Substitutions in a minibinder against a Vibrionaceae flavodoxin-like protein

A phenylalanine on a glycine-rich loop marks this site on a flavodoxin-like domain-containing protein from Vibrionaceae, with acidic residues and other aromatic rings nearby. All structures and outcomes here were predicted by computation, and none was tested experimentally.

Target: MAKIGVFVGSVFGGAEDVAQDVITQLSSNGHTAQLYLDPQLDDFLAYQNDTIVVITSTTGQGEVPDNLLPLYVALNDQFPLMPKLSYGVISMGDSSYGEDRYCGAGRQFDEMLQQLQAKPVAERLDIDACVSFDALEAALPWLSRFLKQIV

Starting binder: GLEAILRVLLRLVYEHRHDYSIVKVIASIFRKLYREGTPAERELVASYMRQARQIMKEAGGPPPN

Structure prediction before any mutation:
Amino acid sequence: MAKIGVFVGSVFGGAEDVAQDVITQLSSNGHTAQLYLDPQLDDFLAYQNDTIVVITSTTGQGEVPDNLLPLYVALNDQFPLMPKLSYGVISMGDSSYGEDRYCGAGRQFDEMLQQLQAKPVAERLDIDACVSFDALEAALPWLSRFLKQIV
Amino acid sequence: GLEAILRVLLRLVYEHRHDYSIVKVIASIFRKLYREGTPAERELVASYMRQARQIMKEAGGPPPN
């Protein structure tokens, strides 16, 4: 049984909806899962020896949504090495905004976590709103793989 | 029917494209209609969701994800 924090970046509720389903799936598999919609650095650091999932849409020029941005900035500024943190990233984007912007928030968060020495337990999932109109359906196969890795 | 509802939702997206709290509510309704739809209904909803995304893009907004 893992202690899991789910950290969300969302403007229009899509990433939040995916996160709620992920919480449900994690709990039904016997894990302790908690949702963070207004994440603070201390909330995140409490998981440094545990597991987290980042679920985020992308805003502006490929940037992290405002509710998640303070955490992203704090992690970059303080640069806490977390070699015992296991993680996954679900990124939501729209390829019509251009390849440089596509899923940029999730990509940046994933790259930062790798620089902090965290351990990805599944490859980052990029969900394209141009092809996937139900992001929860797109995330379920990824979540199945994630669950197998954190057994 | 369903298409009449989708037209109203699309008009509301256009009218409220700069009010993200309202667009968030409308986006959640589109997502629910898509998930609960038959295959034919999903095709229709997806067509309107693409138009809503285009409205937000033209207004300078982020993807309505």

The 65-residue binder met the target through helices 2 and 3 and its C-terminal loop. Each step altered the reference, meaning the best design so far, which was replaced only by a better variant.

1. R31Y+A46S+R53E on the target: a large predicted impairment. No reliable pose emerged. In the binder, Arg31 had paired with target Asp17, Arg53 with target Asp94, and Ala46 had rested on target Phe133. Losing both salt bridges and adding a carboxylate near an aspartate probably suited this acidic surface poorly.

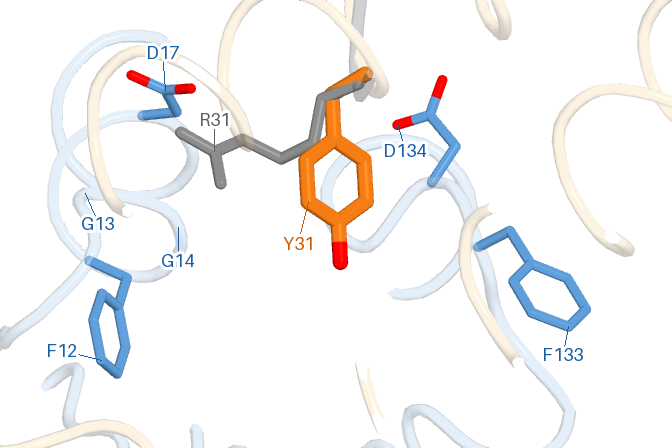
R31Y, overlaid on the reference pose, near target Phe12 and Asp17, with the old side chain gray, the new one orange and target residues blue. Here and below, any dashes link polar atoms that lie close in one sampled model; a bond that most other predictions lack is treated as absent in the text.

2. The A46I+M56L+P63M variant seemed, in the model, to bind less strongly than the reference. Its placement was uncertain. The binder's Ala46 had touched target Phe133, Met56 target Phe12, and Pro63 target Asp94 and Tyr97. All the replacements were hydrophobic, so shape or loop stiffness may have mattered.

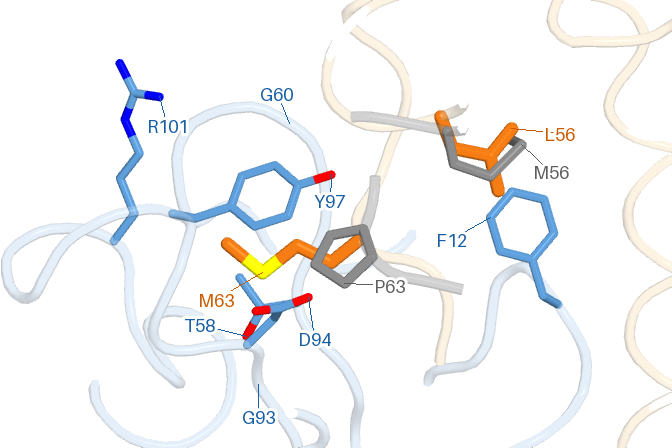
P63M and M56L with target Phe12, Asp94 and Tyr97.

3. Predicted binding after Y34F+M56I+P62R: sharply reduced. The complex could not be modelled with confidence. Binder Tyr34 had lain against target Phe133 and Asp134, while Met56 and Pro62 both met target Phe12. A long, charged arginine may have fitted badly beside that ring, though it was not tested alone.

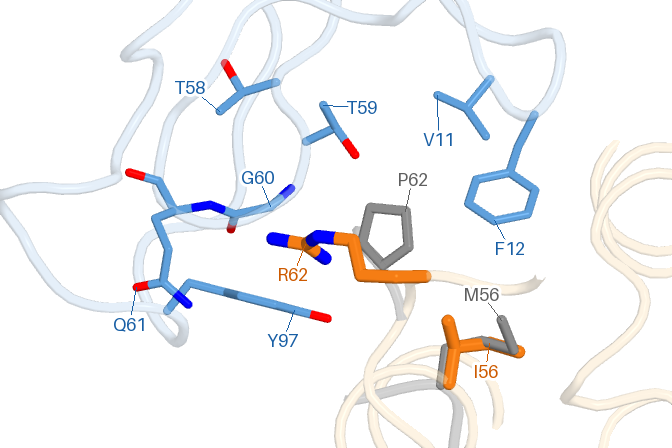
P62R and M56I, overlaid on the reference pose, near target Phe12 and Thr59.

4. Computed affinity after A46R+R50E+P63R: greatly reduced. No dependable pose was found. Binder Ala46 and Arg50 had flanked target Phe133, and Pro63 had touched target Tyr97. Burying charge against aromatic rings is a possible explanation.

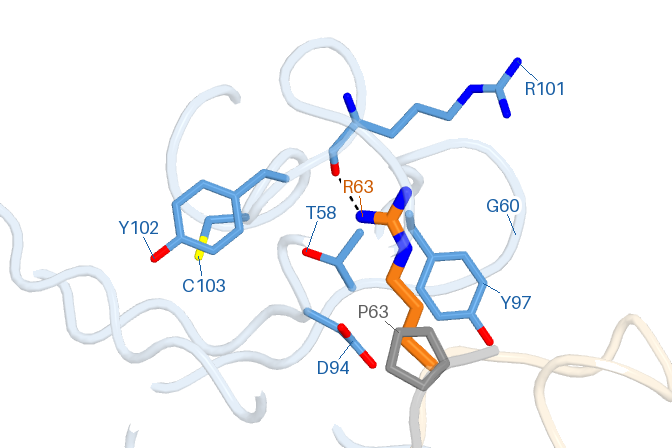
P63R with target Asp94, Tyr97 and Arg101.

5. With A46V+P63I, the binder was predicted to hold the target less firmly. Its position was again unclear. As in step 2, larger hydrophobic residues replaced the binder's alanine at target Phe133 and its proline at target Tyr97, suggesting that at least one site needed its compact original.

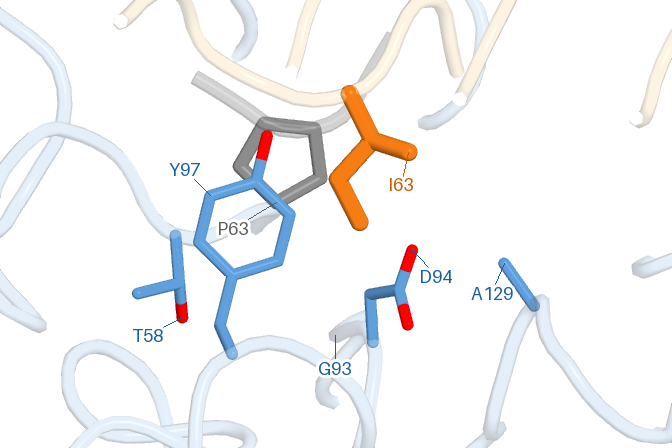
P63I with target Asp94 and Tyr97.

6. In the K57H+G61E+N65V variant, the modelled hold on the target was about unchanged, and the reference stayed. Binder His57 still touched target Tyr97 but lost lysine's hydrogen bond to the target Ser96 backbone. Glu61 retained its backbone bond to target Tyr97. Val65 kept contact with target Met92 while giving up bonds to target Phe12 and Gly93, which therefore looked dispensable.

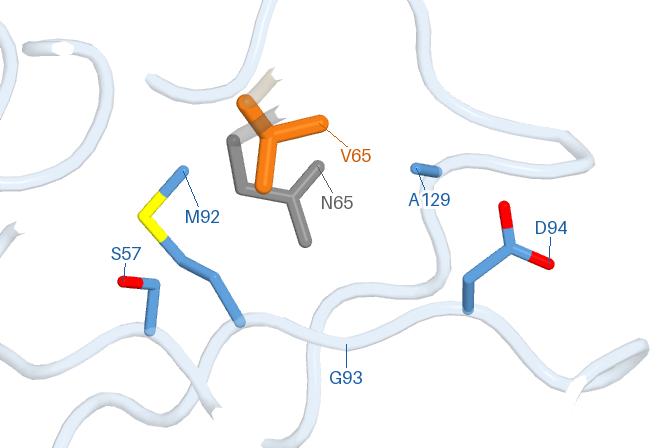
N65V with target Met92 and Gly93.

7. K24M+R50K on the target: a severe predicted impairment. No trustworthy pose remained. Binder Lys24 had formed a salt bridge with target Glu16, which methionine cannot do. That seemed the likelier cause, although lysine might also have covered target Phe133 less well than Arg50.

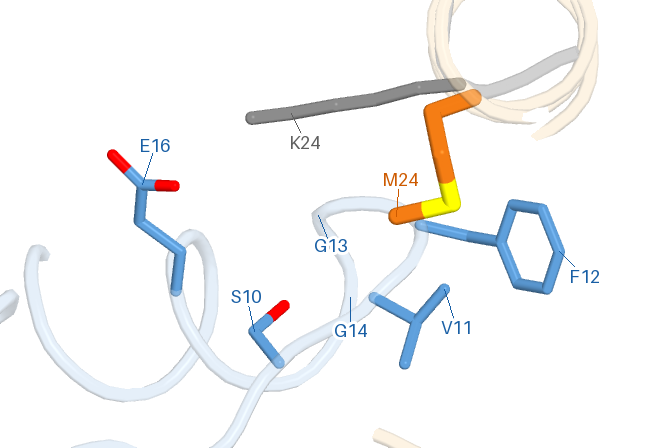
K24M, overlaid on the reference pose, near target Phe12 and Glu16.

8. The G61E+P62A+P64L variant appeared, by prediction, to bind more strongly and became the reference. Binder Ala62 kept proline's contacts with target Phe12 and Thr59 and added a backbone hydrogen bond to target Tyr97, perhaps because the loop could relax. Leu64 took over packing on target Phe12, and Glu61 preserved its backbone bond to target Tyr97. Binder Arg35 lost its salt bridge with target Asp134.

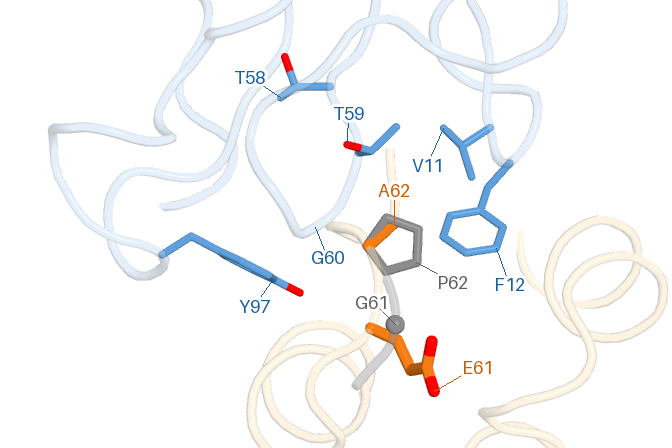
P62A and G61E with target Phe12, Thr59 and Tyr97.

9. Modelled binding after Y34E+R35S+P63N: much reduced. The binder could not be placed reliably. Its Tyr34 had packed against target Phe133 and Asp134, where glutamate risked repulsion, and Pro63 against target Thr59, Asp94 and Tyr97. Arg35 had only grazed the target, making it a weaker suspect.

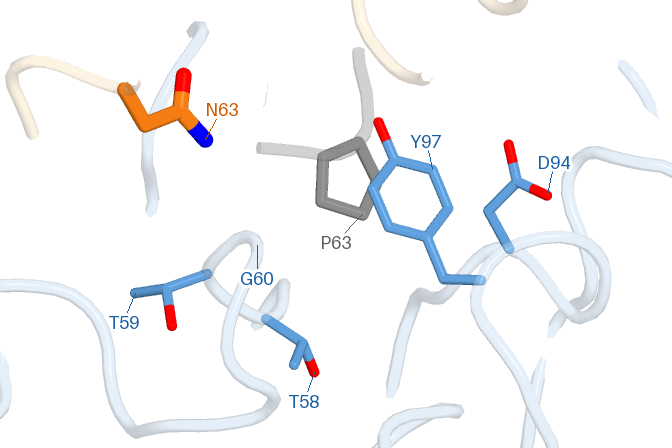
P63N, overlaid on the reference pose, near target Thr59, Asp94 and Tyr97.

10. Expected affinity after A27E+A62G: far lower. Without a methyl group, binder residue 62 stopped packing on target Phe12 and Thr59, though its backbone bond survived. Glu27, like alanine, only brushed target Phe12, but nearby binder Arg31 lost its hydrogen bond to that residue's backbone. Either disturbance could have contributed.

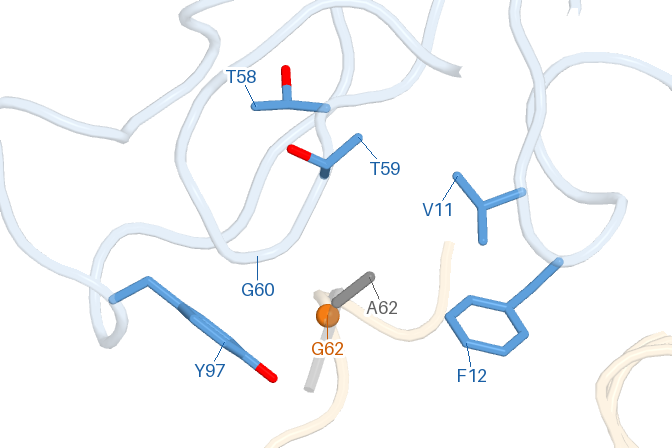
A62G with target Phe12, Thr59 and Tyr97.

11. With E61Q+A62F+N65P, the modelled binder held the target much less firmly. Its Phe62 still met target Phe12 and Thr59, but residues 61 and 62 both lost their backbone bonds to target Tyr97. Pro65 exchanged asparagine's hydrogen bonds for contact with target Met92. The bulky ring may have pushed the loop out of register.

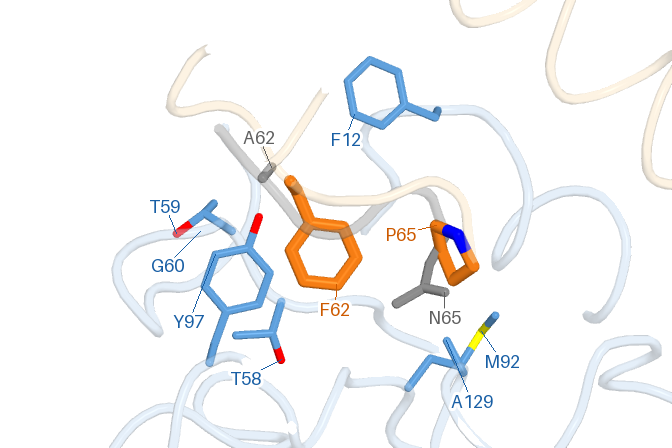
A62F and N65P with target Phe12, Met92 and Tyr97.

12. In the R53Q+N65W variant, the predicted hold was stronger, and both substitutions were carried forward. In the reference, binder Arg53 had merely touched target Ala129, no longer pairing with target Asp94. Gln53 packed on that aspartate and hydrogen-bonded to target Tyr97. Trp65 traded bonds to the target backbone for packing on target Ala129 and Phe133, a nonpolar patch plausibly suited to a broad ring. The two contributions could not be separated.

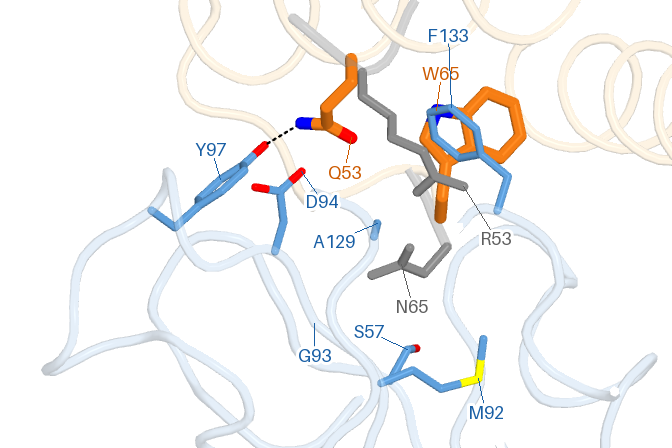
N65W and R53Q with target Asp94, Tyr97, Ala129 and Phe133.

13. V23F+R31M+P63M on the target: a major computed impairment. No convincing pose was obtained. Methionine could reproduce neither binder Arg31's salt bridge to target Asp17 nor its side-chain hydrogen bonding at the target Phe12 backbone. Binder Phe23 may also have crowded that target ring, and Pro63 was removed from target Tyr97.

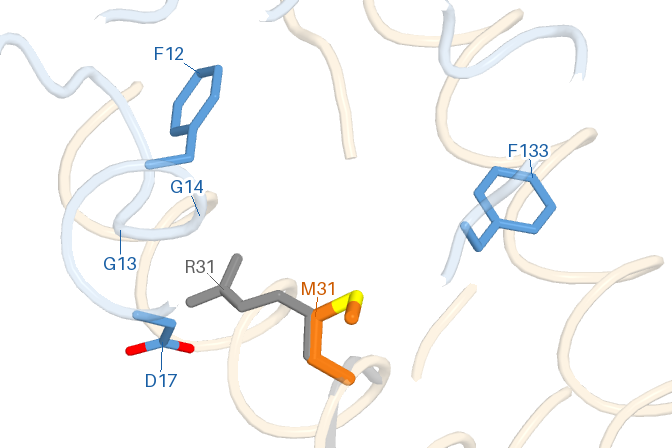
R31M, overlaid on the reference pose, near target Phe12, Gly14 and Asp17.

14. The Y20R+V23M+I55V variant seemed, as modelled, to bind about as strongly as the reference and was not kept. Binder Arg20 stayed on target Phe12, trading tyrosine's contact with target Val11 for a salt bridge to target Asp66. Met23 packed on target Phe12 as valine had, and residue 55 made no lasting contact in either form.

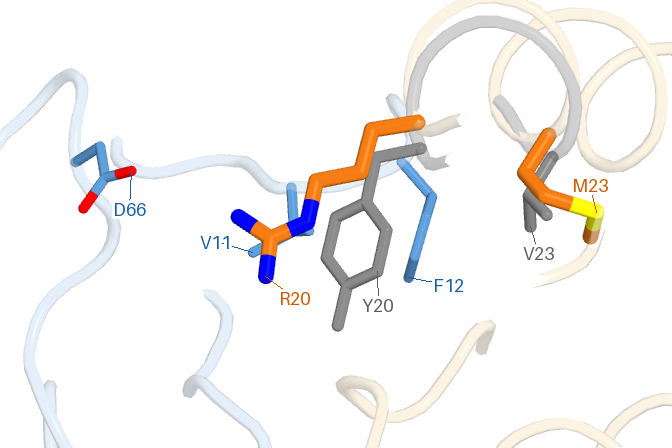
Y20R and V23M with target Val11, Phe12 and Asp66.

15. Predicted binding after R35N+P63L: heavily reduced. Binder Leu63 left target Asp94 and Tyr97 for target Phe12, while Ala62 lost that ring and Gln53 lost its bond to target Tyr97. This rearrangement suggested that proline had organized the loop. Asn35 also gave up arginine's salt bridge to target Asp21, so the blame remained uncertain.

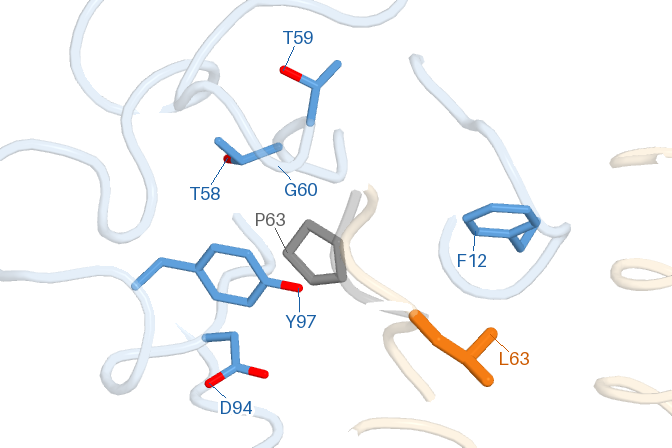
P63L with target Phe12, Asp94 and Tyr97.

16. Computed affinity after V23M+I29R+Y34H: improved, making this the reference. Binder Met23 continued valine's packing on target Phe12. The smaller His34 kept tyrosine's contact with target Phe133 but dropped target Asp134, and residue 29 had no steady target contact before or after. These contacts did not explain the gain.

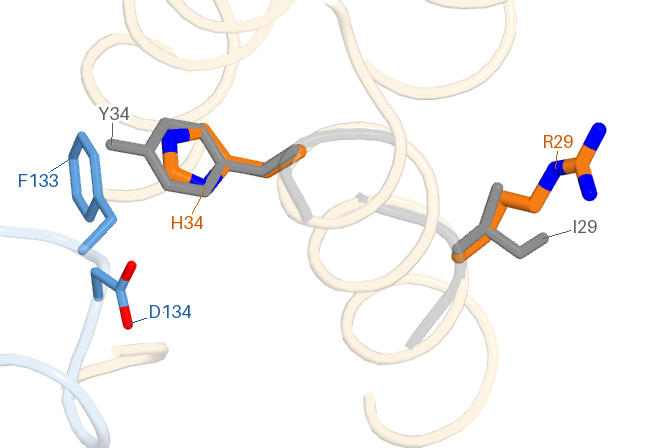
Y34H and I29R, with target Phe133 and Asp134 drawn.

17. With Y20R+M23V+A62P, the binder was expected to hold the target less firmly. Its Arg20 kept tyrosine's contacts with target Val11 and Phe12, Val23 stayed on target Phe12, and Pro62 added target Val11 to alanine's contacts. The packing offered no clear reason, although two of the substitutions reversed earlier retained changes.

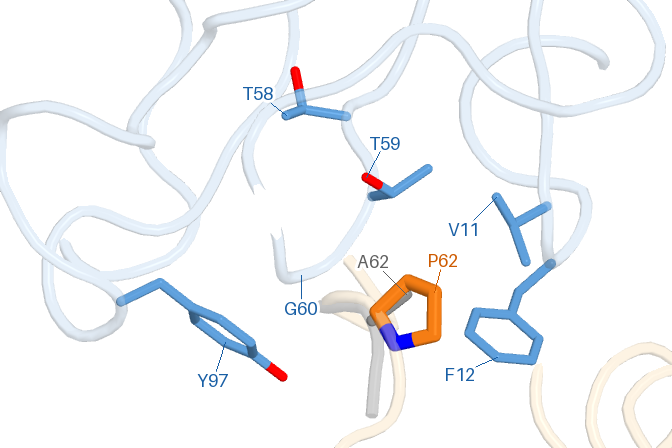
A62P with target Val11, Phe12 and Thr59.

The best design came from step 16 and carried V23M+I29R+Y34H+R53Q+G61E+P62A+P64L+N65W. It was predicted to bind far better than the start, with a confidently modelled interface.

Final binder: GLEAILRVLLRLVYEHRHDYSIMKVIASRFRKLHREGTPAERELVASYMRQAQQIMKEAGEAPLW

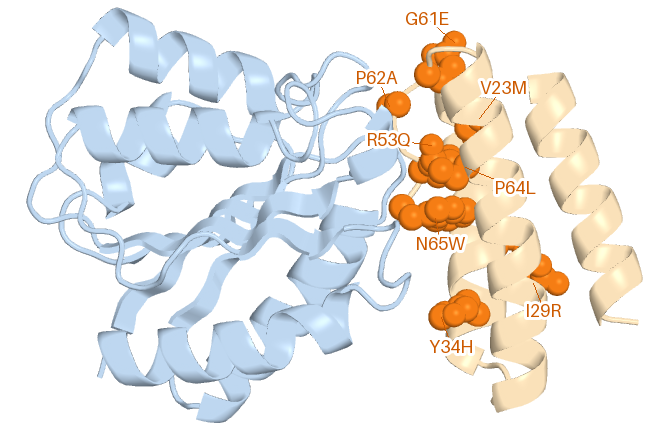
The final complex, with the target pale blue, the binder pale orange and side chains that differ from the start as orange spheres.

The predictions favored enclosing target Phe12 with largely nonpolar side chains: binder Tyr20, Met23, Met56, Ala62 and Leu64. Beside that ring, they favored positive charges, with binder Lys24 facing target Glu16 and Arg31 facing target Asp17. Target Phe133 was best covered by binder His34, a small Ala46, Met49, Arg50 and a broad Trp65. Target Tyr97 took hydrogen bonds from binder Gln53 and the backbone of residue 61, and packing from Lys57 and Pro63.

The predictions disfavored variants that neutralized binder Lys24 or Arg31, enlarged Ala46, replaced Pro63, or put glycine or a bulky residue at position 62. Since substitutions were always made in combination, these preferences remain inferences about the individual positions.